The target is alanyl-tRNA synthetase from Moabitevirus.

Target sequence: MYSELSRRNEDVIESKMSEPRQKRMEVVGYKMEVTSMYSGNQVFPGDRLFELKATHGVPLEISVAAILNKGKVIDWGQFIEQARRNKFWDFQILDMITNAVQDAGTDPDYIAGVVERTKFYMLKNPLLNKSK

Starting minibinder sequence: QSEEESELSPSEERMVKGLFALFAELEGIDEKELESKIAAAGIDPETFKRRLAEKLKNYKYSSVEEVLAAIMKVLKQ

In silico complex, binder last:
Amino acid sequence: MYSELSRRNEDVIESKMSEPRQKRMEVVGYKMEVTSMYSGNQVFPGDRLFELKATHGVPLEISVAAILNKGKVIDWGQFIEQARRNKFWDFQILDMITNAVQDAGTDPDYIAGVVERTKFYMLKNPLLNKSK
Amino acid sequence: QSEEESELSPSEERMVKGLFALFAELEGIDEKELESKIAAAGIDPETFKRRLAEKLKNYKYSSVEEVLAAIMKVLKQ
Repeated sequence: MYSELSRRNEDVIESKMSEPRQKRMEVVGYKMEVTSMYSGNQVFPGDRLFELKATHGVPLEISVAAILNKGKVIDWGQFIEQARRNKFWDFQILDMITNAVQDAGTDPDYIAGVVERTKFYMLKNPLLNKSK
Repeated sequence: QSEEESELSPSEERMVKGLFALFAELEGIDEKELESKIAAAGIDPETFKRRLAEKLKNYKYSSVEEVLAAIMKVLKQ
């Protein structure tokens, strides 16, 4: 589930690709068929992304933009789990991710895809005990 | 200014280090190597860090591309 969400975002975010290739991916929307084209070296760890924000104070949108500019994809499920471990509620995590991909200047299809997949991830992987 | 070790606050220093760690990882080099590339481009690394911290402090709505461009300009030289 986690990898599937990241792979879908990966398919949407090729905004740094050539114009024809970028438009084709946008037209098809969330393309699961392209996920097999990406190796593990193309995936940026989501827990490391969280560390950049939480420990170093790097604005999340800057990290997201830099990662996507290098043609990498983000493992958002790892980010979600790390944020959960650090006492963030799911709605706060969704807000952080949503704002970051919007402010990183990504296209609307990527933003919508990441938001949808984050919600899907949280639904399929609920936090079992909320002690708040 | 009673001390001239840096114009960066501790939190700004952590931010710059985090950003350097990110870009170093994306380029496959370490942070000292990144600083060396900055110096080789003719930019004092401490001046570059200070300028980055300023952009990060005021990044809000105009500056994500500016921060990336500044770093990418150095990395391409």

Every structure and binding effect described here is computed, and none has been measured.

Step 1 is p.Lys17Ala/p.Ala21Ser, and predicted affinity is flat. Both sites are in binder helix 1. Position 17 only grazes target His56 with either side chain. Ser21 adds a hydrogen bond to target Arg48, to no evident benefit. The starting design remains the current lead.

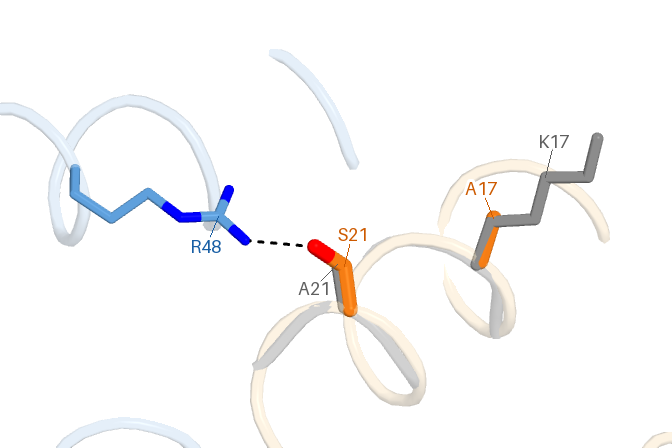
p.Lys17Ala/p.Ala21Ser beside target Arg48, with old side chains gray, new ones orange and target residues blue. The close-ups each come from a single predicted structure, whose polar contacts are dashed; only those that persist from model to model count as bonds in the text.

If you make p.Leu22Glu/p.Leu56Val in step 2, predicted binding goes down sharply. Leu22 in helix 1 normally nestles among target Phe44, Leu52, Ser63 and Ile67, while Leu56 in helix 3 rests on target Pro59. The variant has no reliable placement. Burying a charge in that greasy pocket is a likely cause, though the shorter Val56 may contribute.

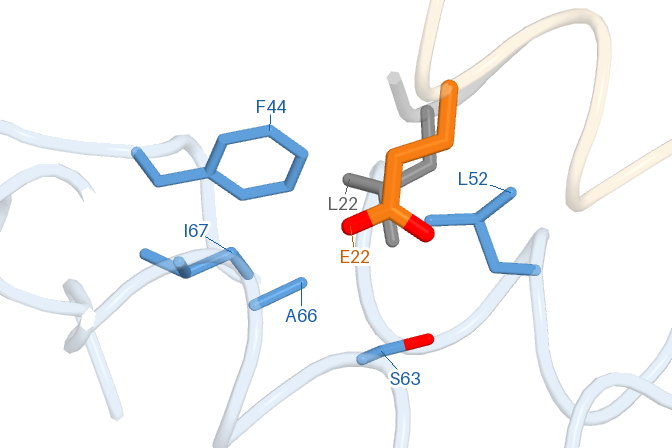
p.Leu22Glu superposed on the earlier pose, among target Phe44, Leu52, Ser63 and Ile67.

If p.Leu19Asp/p.Glu25Gln is introduced in step 3, binding is expected to weaken greatly. Again the pose is uncertain. In helix 1, Asp19 puts a charge where leucine skims the hydrophobic target Val58 and Ile62. Glu25 lies against target Phe44 and forms a salt bridge with target Arg48, which neutral glutamine cannot do. Either change could be responsible.

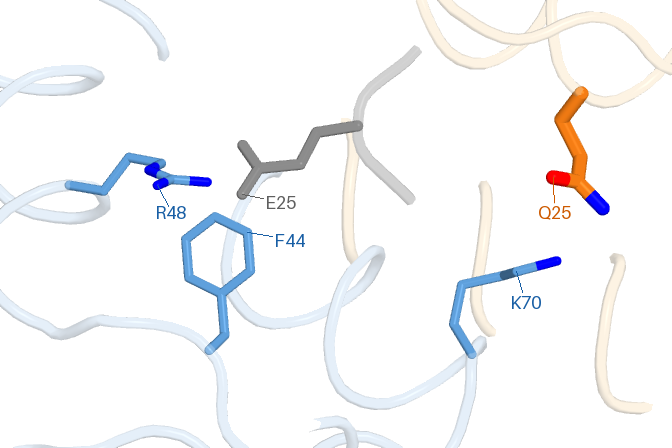
p.Glu25Gln superposed on the earlier pose, near target Phe44, Arg48 and Lys70.

Step 4 tries p.Leu22Phe/p.Phe23Tyr, and binding drops steeply, per the model. Phe22 keeps leucine's partners and adds target Ala66, but Tyr23 loses phenylalanine's hold on that same alanine. The larger ring at 22 may crowd the pocket, or the hydroxyl at 23 may suit a nonpolar surface poorly.

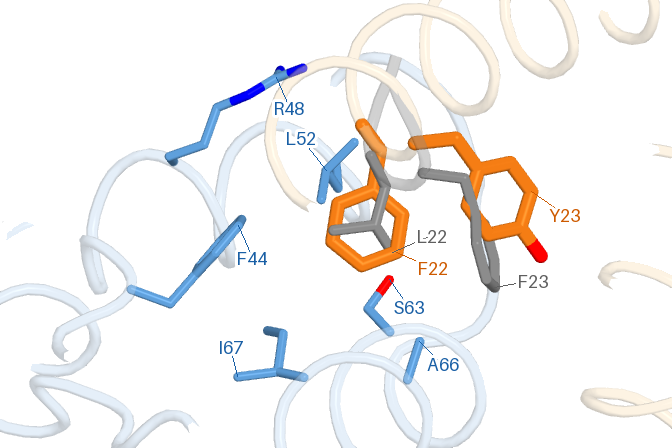
p.Leu22Phe/p.Phe23Tyr with target Phe44, Leu52, Ser63, Ala66 and Ile67.

For step 5, p.Lys17Arg/p.Leu22Val/p.Leu68Ile, the computed verdict is strongly unfavorable. Val22 reaches only target Leu52, suggesting it is too short to fill the pocket. Arg17 makes no lasting contact, and Ile68 in helix 4 covers target Ala65 and Ala66 as leucine does.

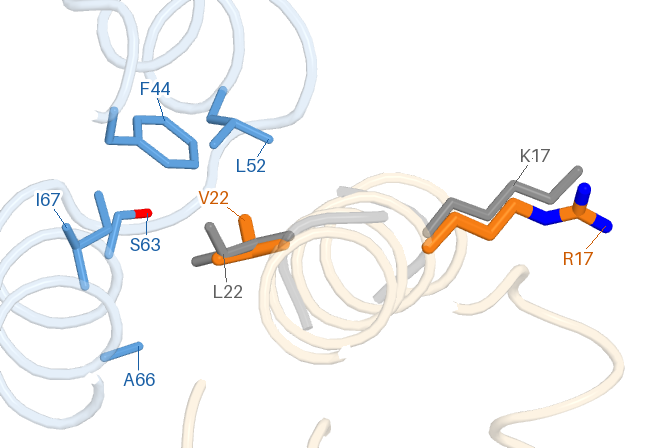
p.Lys17Arg/p.Leu22Val, shown with target Phe44, Leu52, Ser63 and Ile67.

Step 6 is p.Leu56Met/p.Leu68Val/p.Met72Phe, and predicted affinity is up. In helix 4, Met72 has no stable partner, whereas Phe72 lies across target Ala66, Asn69 and Lys70. Val68 retains target Ala65 and Ala66, and Met56 shifts from target Pro59 to Ile62. The surface buried by the new ring plausibly helps, but no mutation is tested alone. All three carry forward as the current lead.

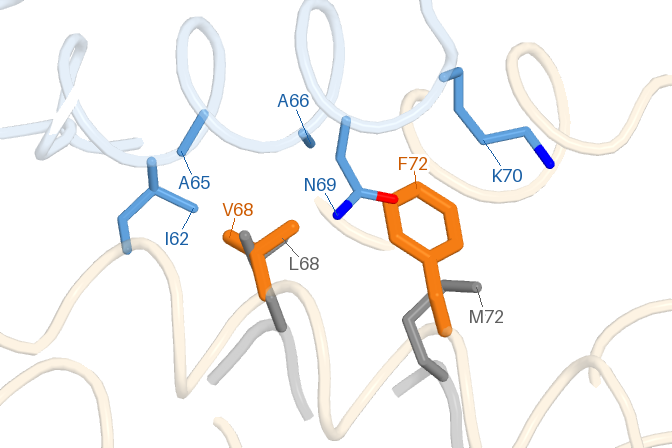
p.Leu68Val/p.Met72Phe facing target Ile62, Ala65, Ala66, Asn69 and Lys70.

If you make p.Met15Trp/p.Leu26Val/p.Met56Leu in step 7, modelled binding goes far down. In helix 1, Trp15 keeps target Gly57 but loses methionine's packing on target Val58 and its backbone hydrogen bond to target His56. Bulk may be displacing the main chain. Val26, in the same helix, no longer reaches target Ala66, and Leu56 returns from target Ile62 to Pro59.

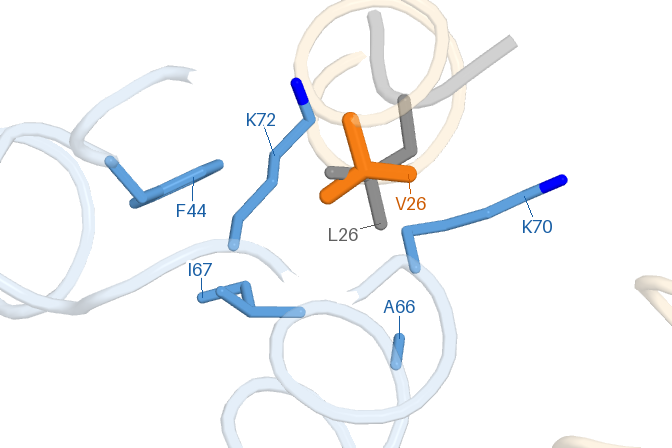
p.Leu26Val among target Phe44, Ala66, Ile67, Lys70 and Lys72.

If p.Leu26Ile/p.Tyr59Phe/p.Phe72Glu is introduced in step 8, binding is predicted to weaken. Each mutation gives something up. Ile26 loses target Lys72. Phe59 in helix 3 keeps its packing but lacks the hydroxyl that bonds to target Glu61. Glu72 merely brushes target Asn69 and Lys70, so a nearby opposite charge seems a poor substitute for the ring.

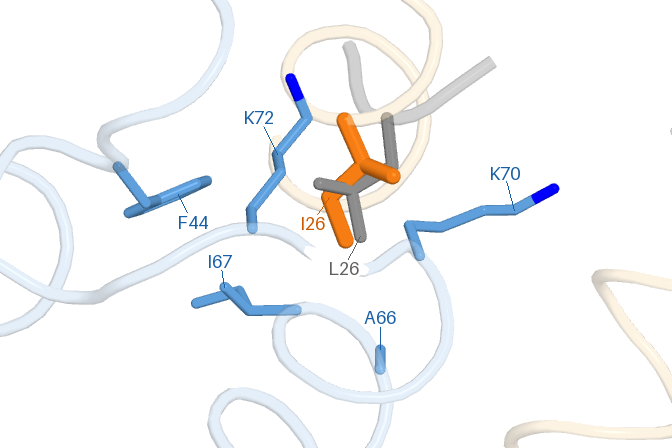
p.Leu26Ile with target Phe44, Ala66, Ile67, Lys70 and Lys72.

Step 9 tries p.Leu22Met/p.Val64Leu, and binding drops, per the model. Met22 holds the pocket and adds target Ala66, while binder Phe23 comes off that residue. In helix 4, Leu64 keeps target Glu61, Ile62 and Ala104 but loses Asp103. Both longer side chains may disturb a close fit.

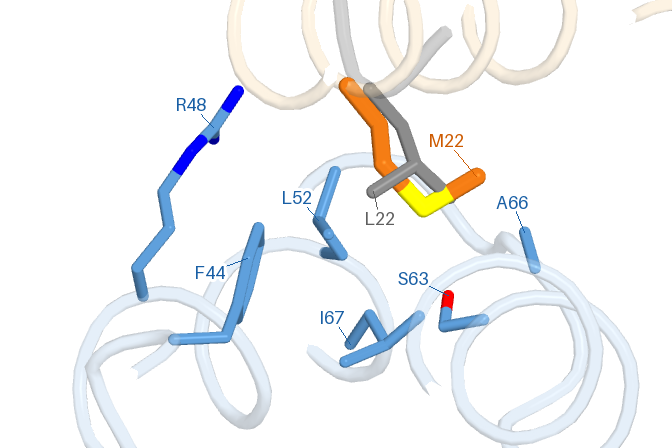
p.Leu22Met among target Phe44, Leu52, Ser63, Ala66 and Ile67.

For step 10, p.Val64Ala/p.Ala69Asp, the computed verdict is favorable. Ala64 stays against target Glu61 and Ile62 while releasing Asp103 and Ala104. Asp69 accepts a hydrogen bond from target Asn69, where alanine has no consistent contact, and binder Val68 now meets that asparagine too. The new bond, a better seating of helix 4, or both could explain the gain. This variant becomes the current lead.

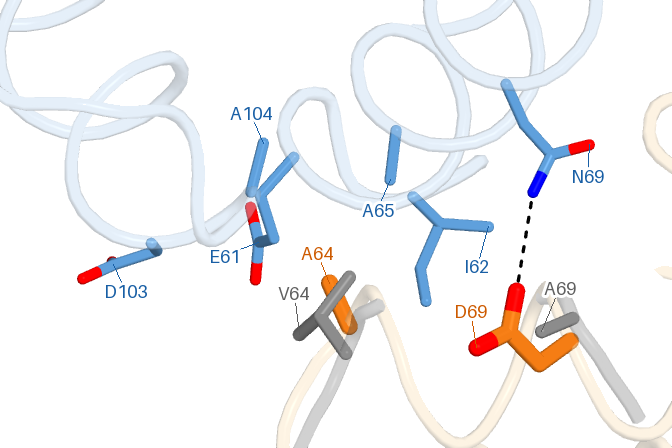
p.Val64Ala/p.Ala69Asp near target Glu61, Ile62, Asn69, Asp103 and Ala104.

Step 11 is p.Leu19Ala/p.Leu22Val/p.Glu25Ser, and predicted affinity is far down. All three mutations shorten side chains on helix 1. Ala19 pulls back from target Val58, Val22 again holds only target Leu52, and Ser25 forfeits the packing on target Phe44 and the salt bridge to Arg48. The helix probably loses too much grip.

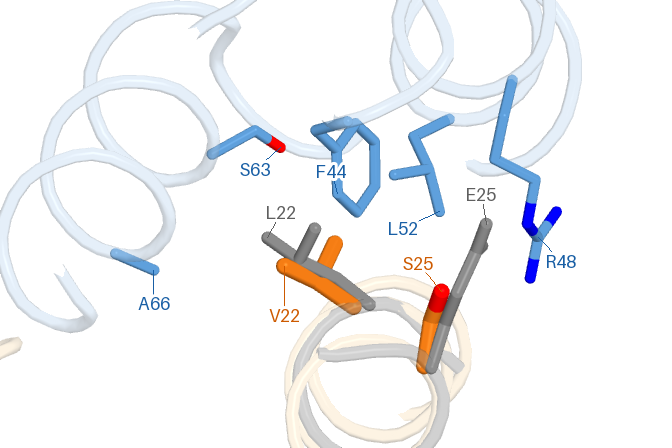
p.Leu22Val/p.Glu25Ser with target Phe44, Arg48 and Leu52, the earlier binder superposed on the new pose.

If you make p.Phe23Tyr/p.Ala64Gly in step 12, expected binding goes down heavily. Tyr23 again leaves target Ala66. Gly64 loses target Glu61 and scarcely reaches Ile62, and glycine also tends to destabilize helices. Binder Val68 and Phe72 shed contacts as well, hinting that helix 4 sits less snugly.

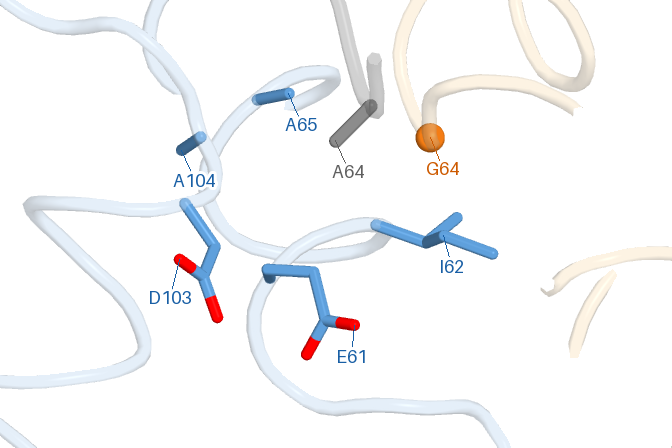
p.Ala64Gly beside target Glu61, Ile62 and Ala65.

If p.Met15Phe/p.Phe23Tyr is introduced in step 13, binding is predicted to weaken severely. Phe15 preserves the packing on target Gly57 and Val58 but, like tryptophan, lacks the backbone bond to target His56. Tyr23 is once more off target Ala66, and binder Asp69 loses its hydrogen bond. Tyrosine at 23 is a recurring suspect, although it always comes with another mutation.

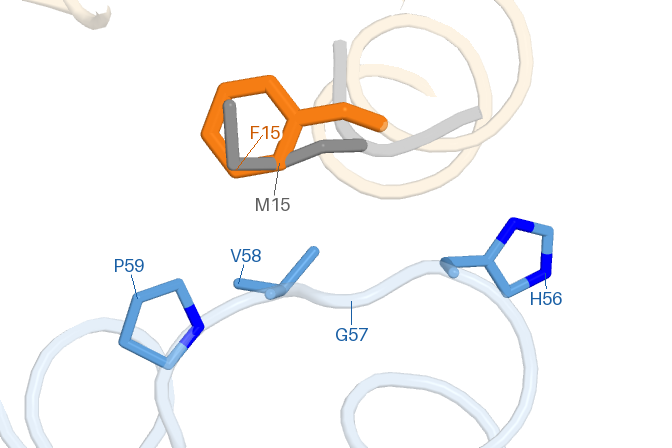
p.Met15Phe alongside target His56, Gly57, Val58 and Pro59.

Step 14 tries p.Ala64Phe/p.Phe72Glu, and binding plunges, per the model. Phe64 keeps target Ile62 and trades Glu61 for Ala65, while Glu72 only skirts target Lys70. Binder Val67 and Val68 both leave target Ile62, as though the ring at 64 props helix 4 away.

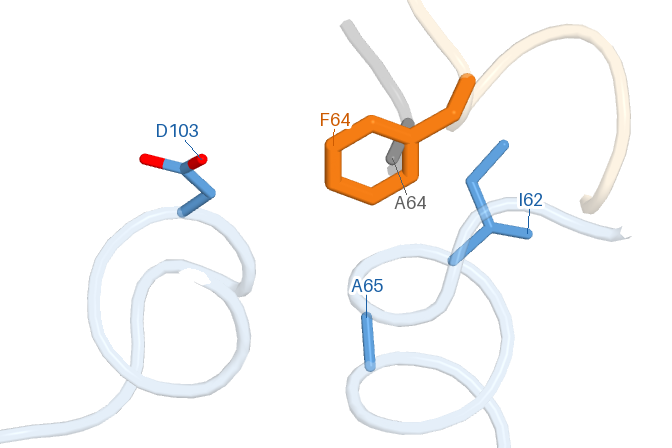
p.Ala64Phe near target Ile62, Ala65 and Asp103, the earlier binder superposed on the new pose.

For step 15, p.Ser6Lys/p.Glu65Lys, the computed verdict is favorable. The contacts do not explain this. Position 6, in a binder loop, has no persistent target contact either way, and position 65 in helix 4 only grazes target Ala65, Ala104 and Gly105 before and after. Longer-range attraction to acidic target residues such as Asp103 is one possibility. Both lysines join the current lead.

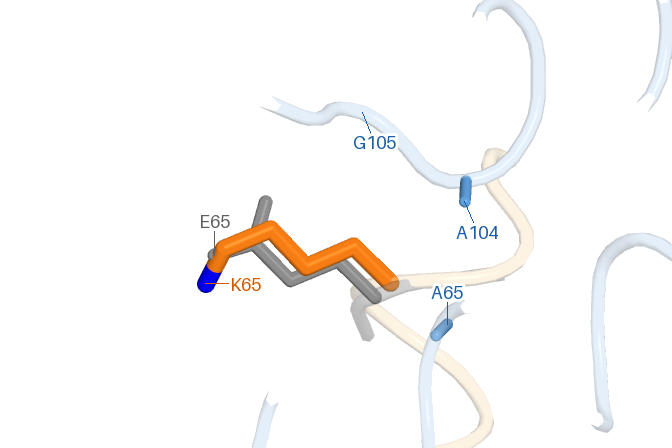
p.Glu65Lys beside target Ala65, Ala104 and Gly105.

Step 16 is p.Leu26Phe/p.Ala64Ile, and predicted affinity is sharply down. Phe26 meets the same residues as leucine: target Phe44, Ala66, Ile67, Lys70 and Lys72. Ile64 loses target Glu61, binder Val68 leaves target Ile62, and the hydrogen bond from binder Asp69 disappears. This suggests crowding at 64, though the ring at 26 may also fit poorly.

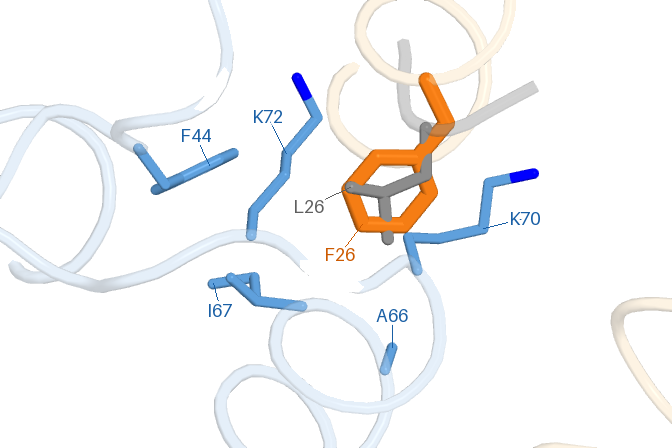
p.Leu26Phe among target Phe44, Ala66, Ile67, Lys70 and Lys72.

If you make p.Ala64Phe/p.Lys65Phe/p.Asp69His in step 17, predicted binding goes down steeply. Phe64 holds only target Ile62, Phe65 makes just glancing contact, and His69 does not replace aspartate's bond to target Asn69. As in step 14, binder Val67 and Val68 come off target Ile62, consistent with too much bulk under helix 4.

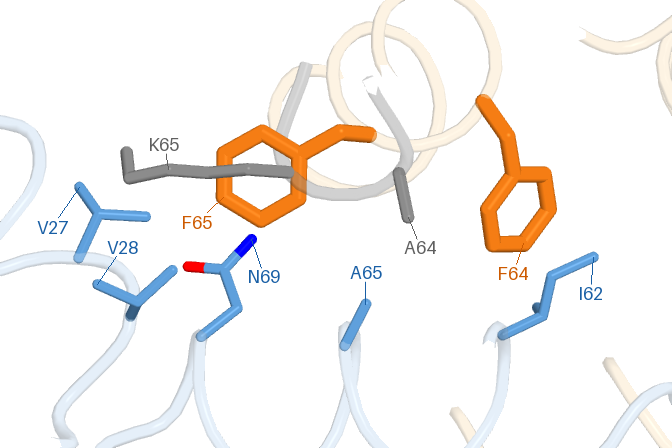
p.Ala64Phe/p.Lys65Phe near target Ile62, Ala65 and Asn69, the earlier binder superposed on the new pose.

The best design overall is the lead from step 15, carrying p.Ser6Lys/p.Leu56Met/p.Val64Ala/p.Glu65Lys/p.Leu68Val/p.Ala69Asp/p.Met72Phe. It is predicted to bind far better than the starting design, with a confidently modelled interface.

Final sequence: QSEEEKELSPSEERMVKGLFALFAELEGIDEKELESKIAAAGIDPETFKRRLAEKMKNYKYSSAKEVVDAIFKVLKQ

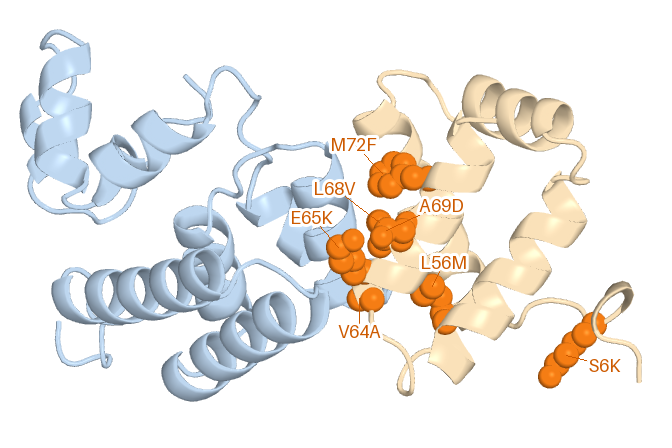
The whole final complex, with the target pale blue, the binder pale orange and side chains that differ from the start as orange spheres.

The predictions favor leaving the contact face of binder helix 1 intact. Leu22 and Leu26 supply medium-sized hydrophobic side chains around target Phe44, Phe23 covers target Ala66, and Met15 and Leu19 rest on target Val58, with the Met15 backbone bonded to target His56. Binder Glu25 and Glu27 pair with target Arg48 and Lys70. In helix 3, the favored Met56 and Tyr59 lie over target Pro59 and Ile62, with the tyrosine hydroxyl bonded to target Glu61.

On binder helix 4, the predictions favor a small alanine at 64, valines at 67 and 68 against target Ile62, a hydrogen-bonding aspartate at 69 and an aromatic ring at 72. Lysines at binder positions 6 and 65 are favored as a pair, for unclear reasons.

Binder changes to avoid, on these predictions, are acidic residues at 19, 22 or 72, aromatics at 15, replacements for Leu22 or Leu26, tyrosine at 23, loss of the charge at 25, and either glycine or bulky side chains at 64. Because every step combines mutations, each single-position preference remains an inference.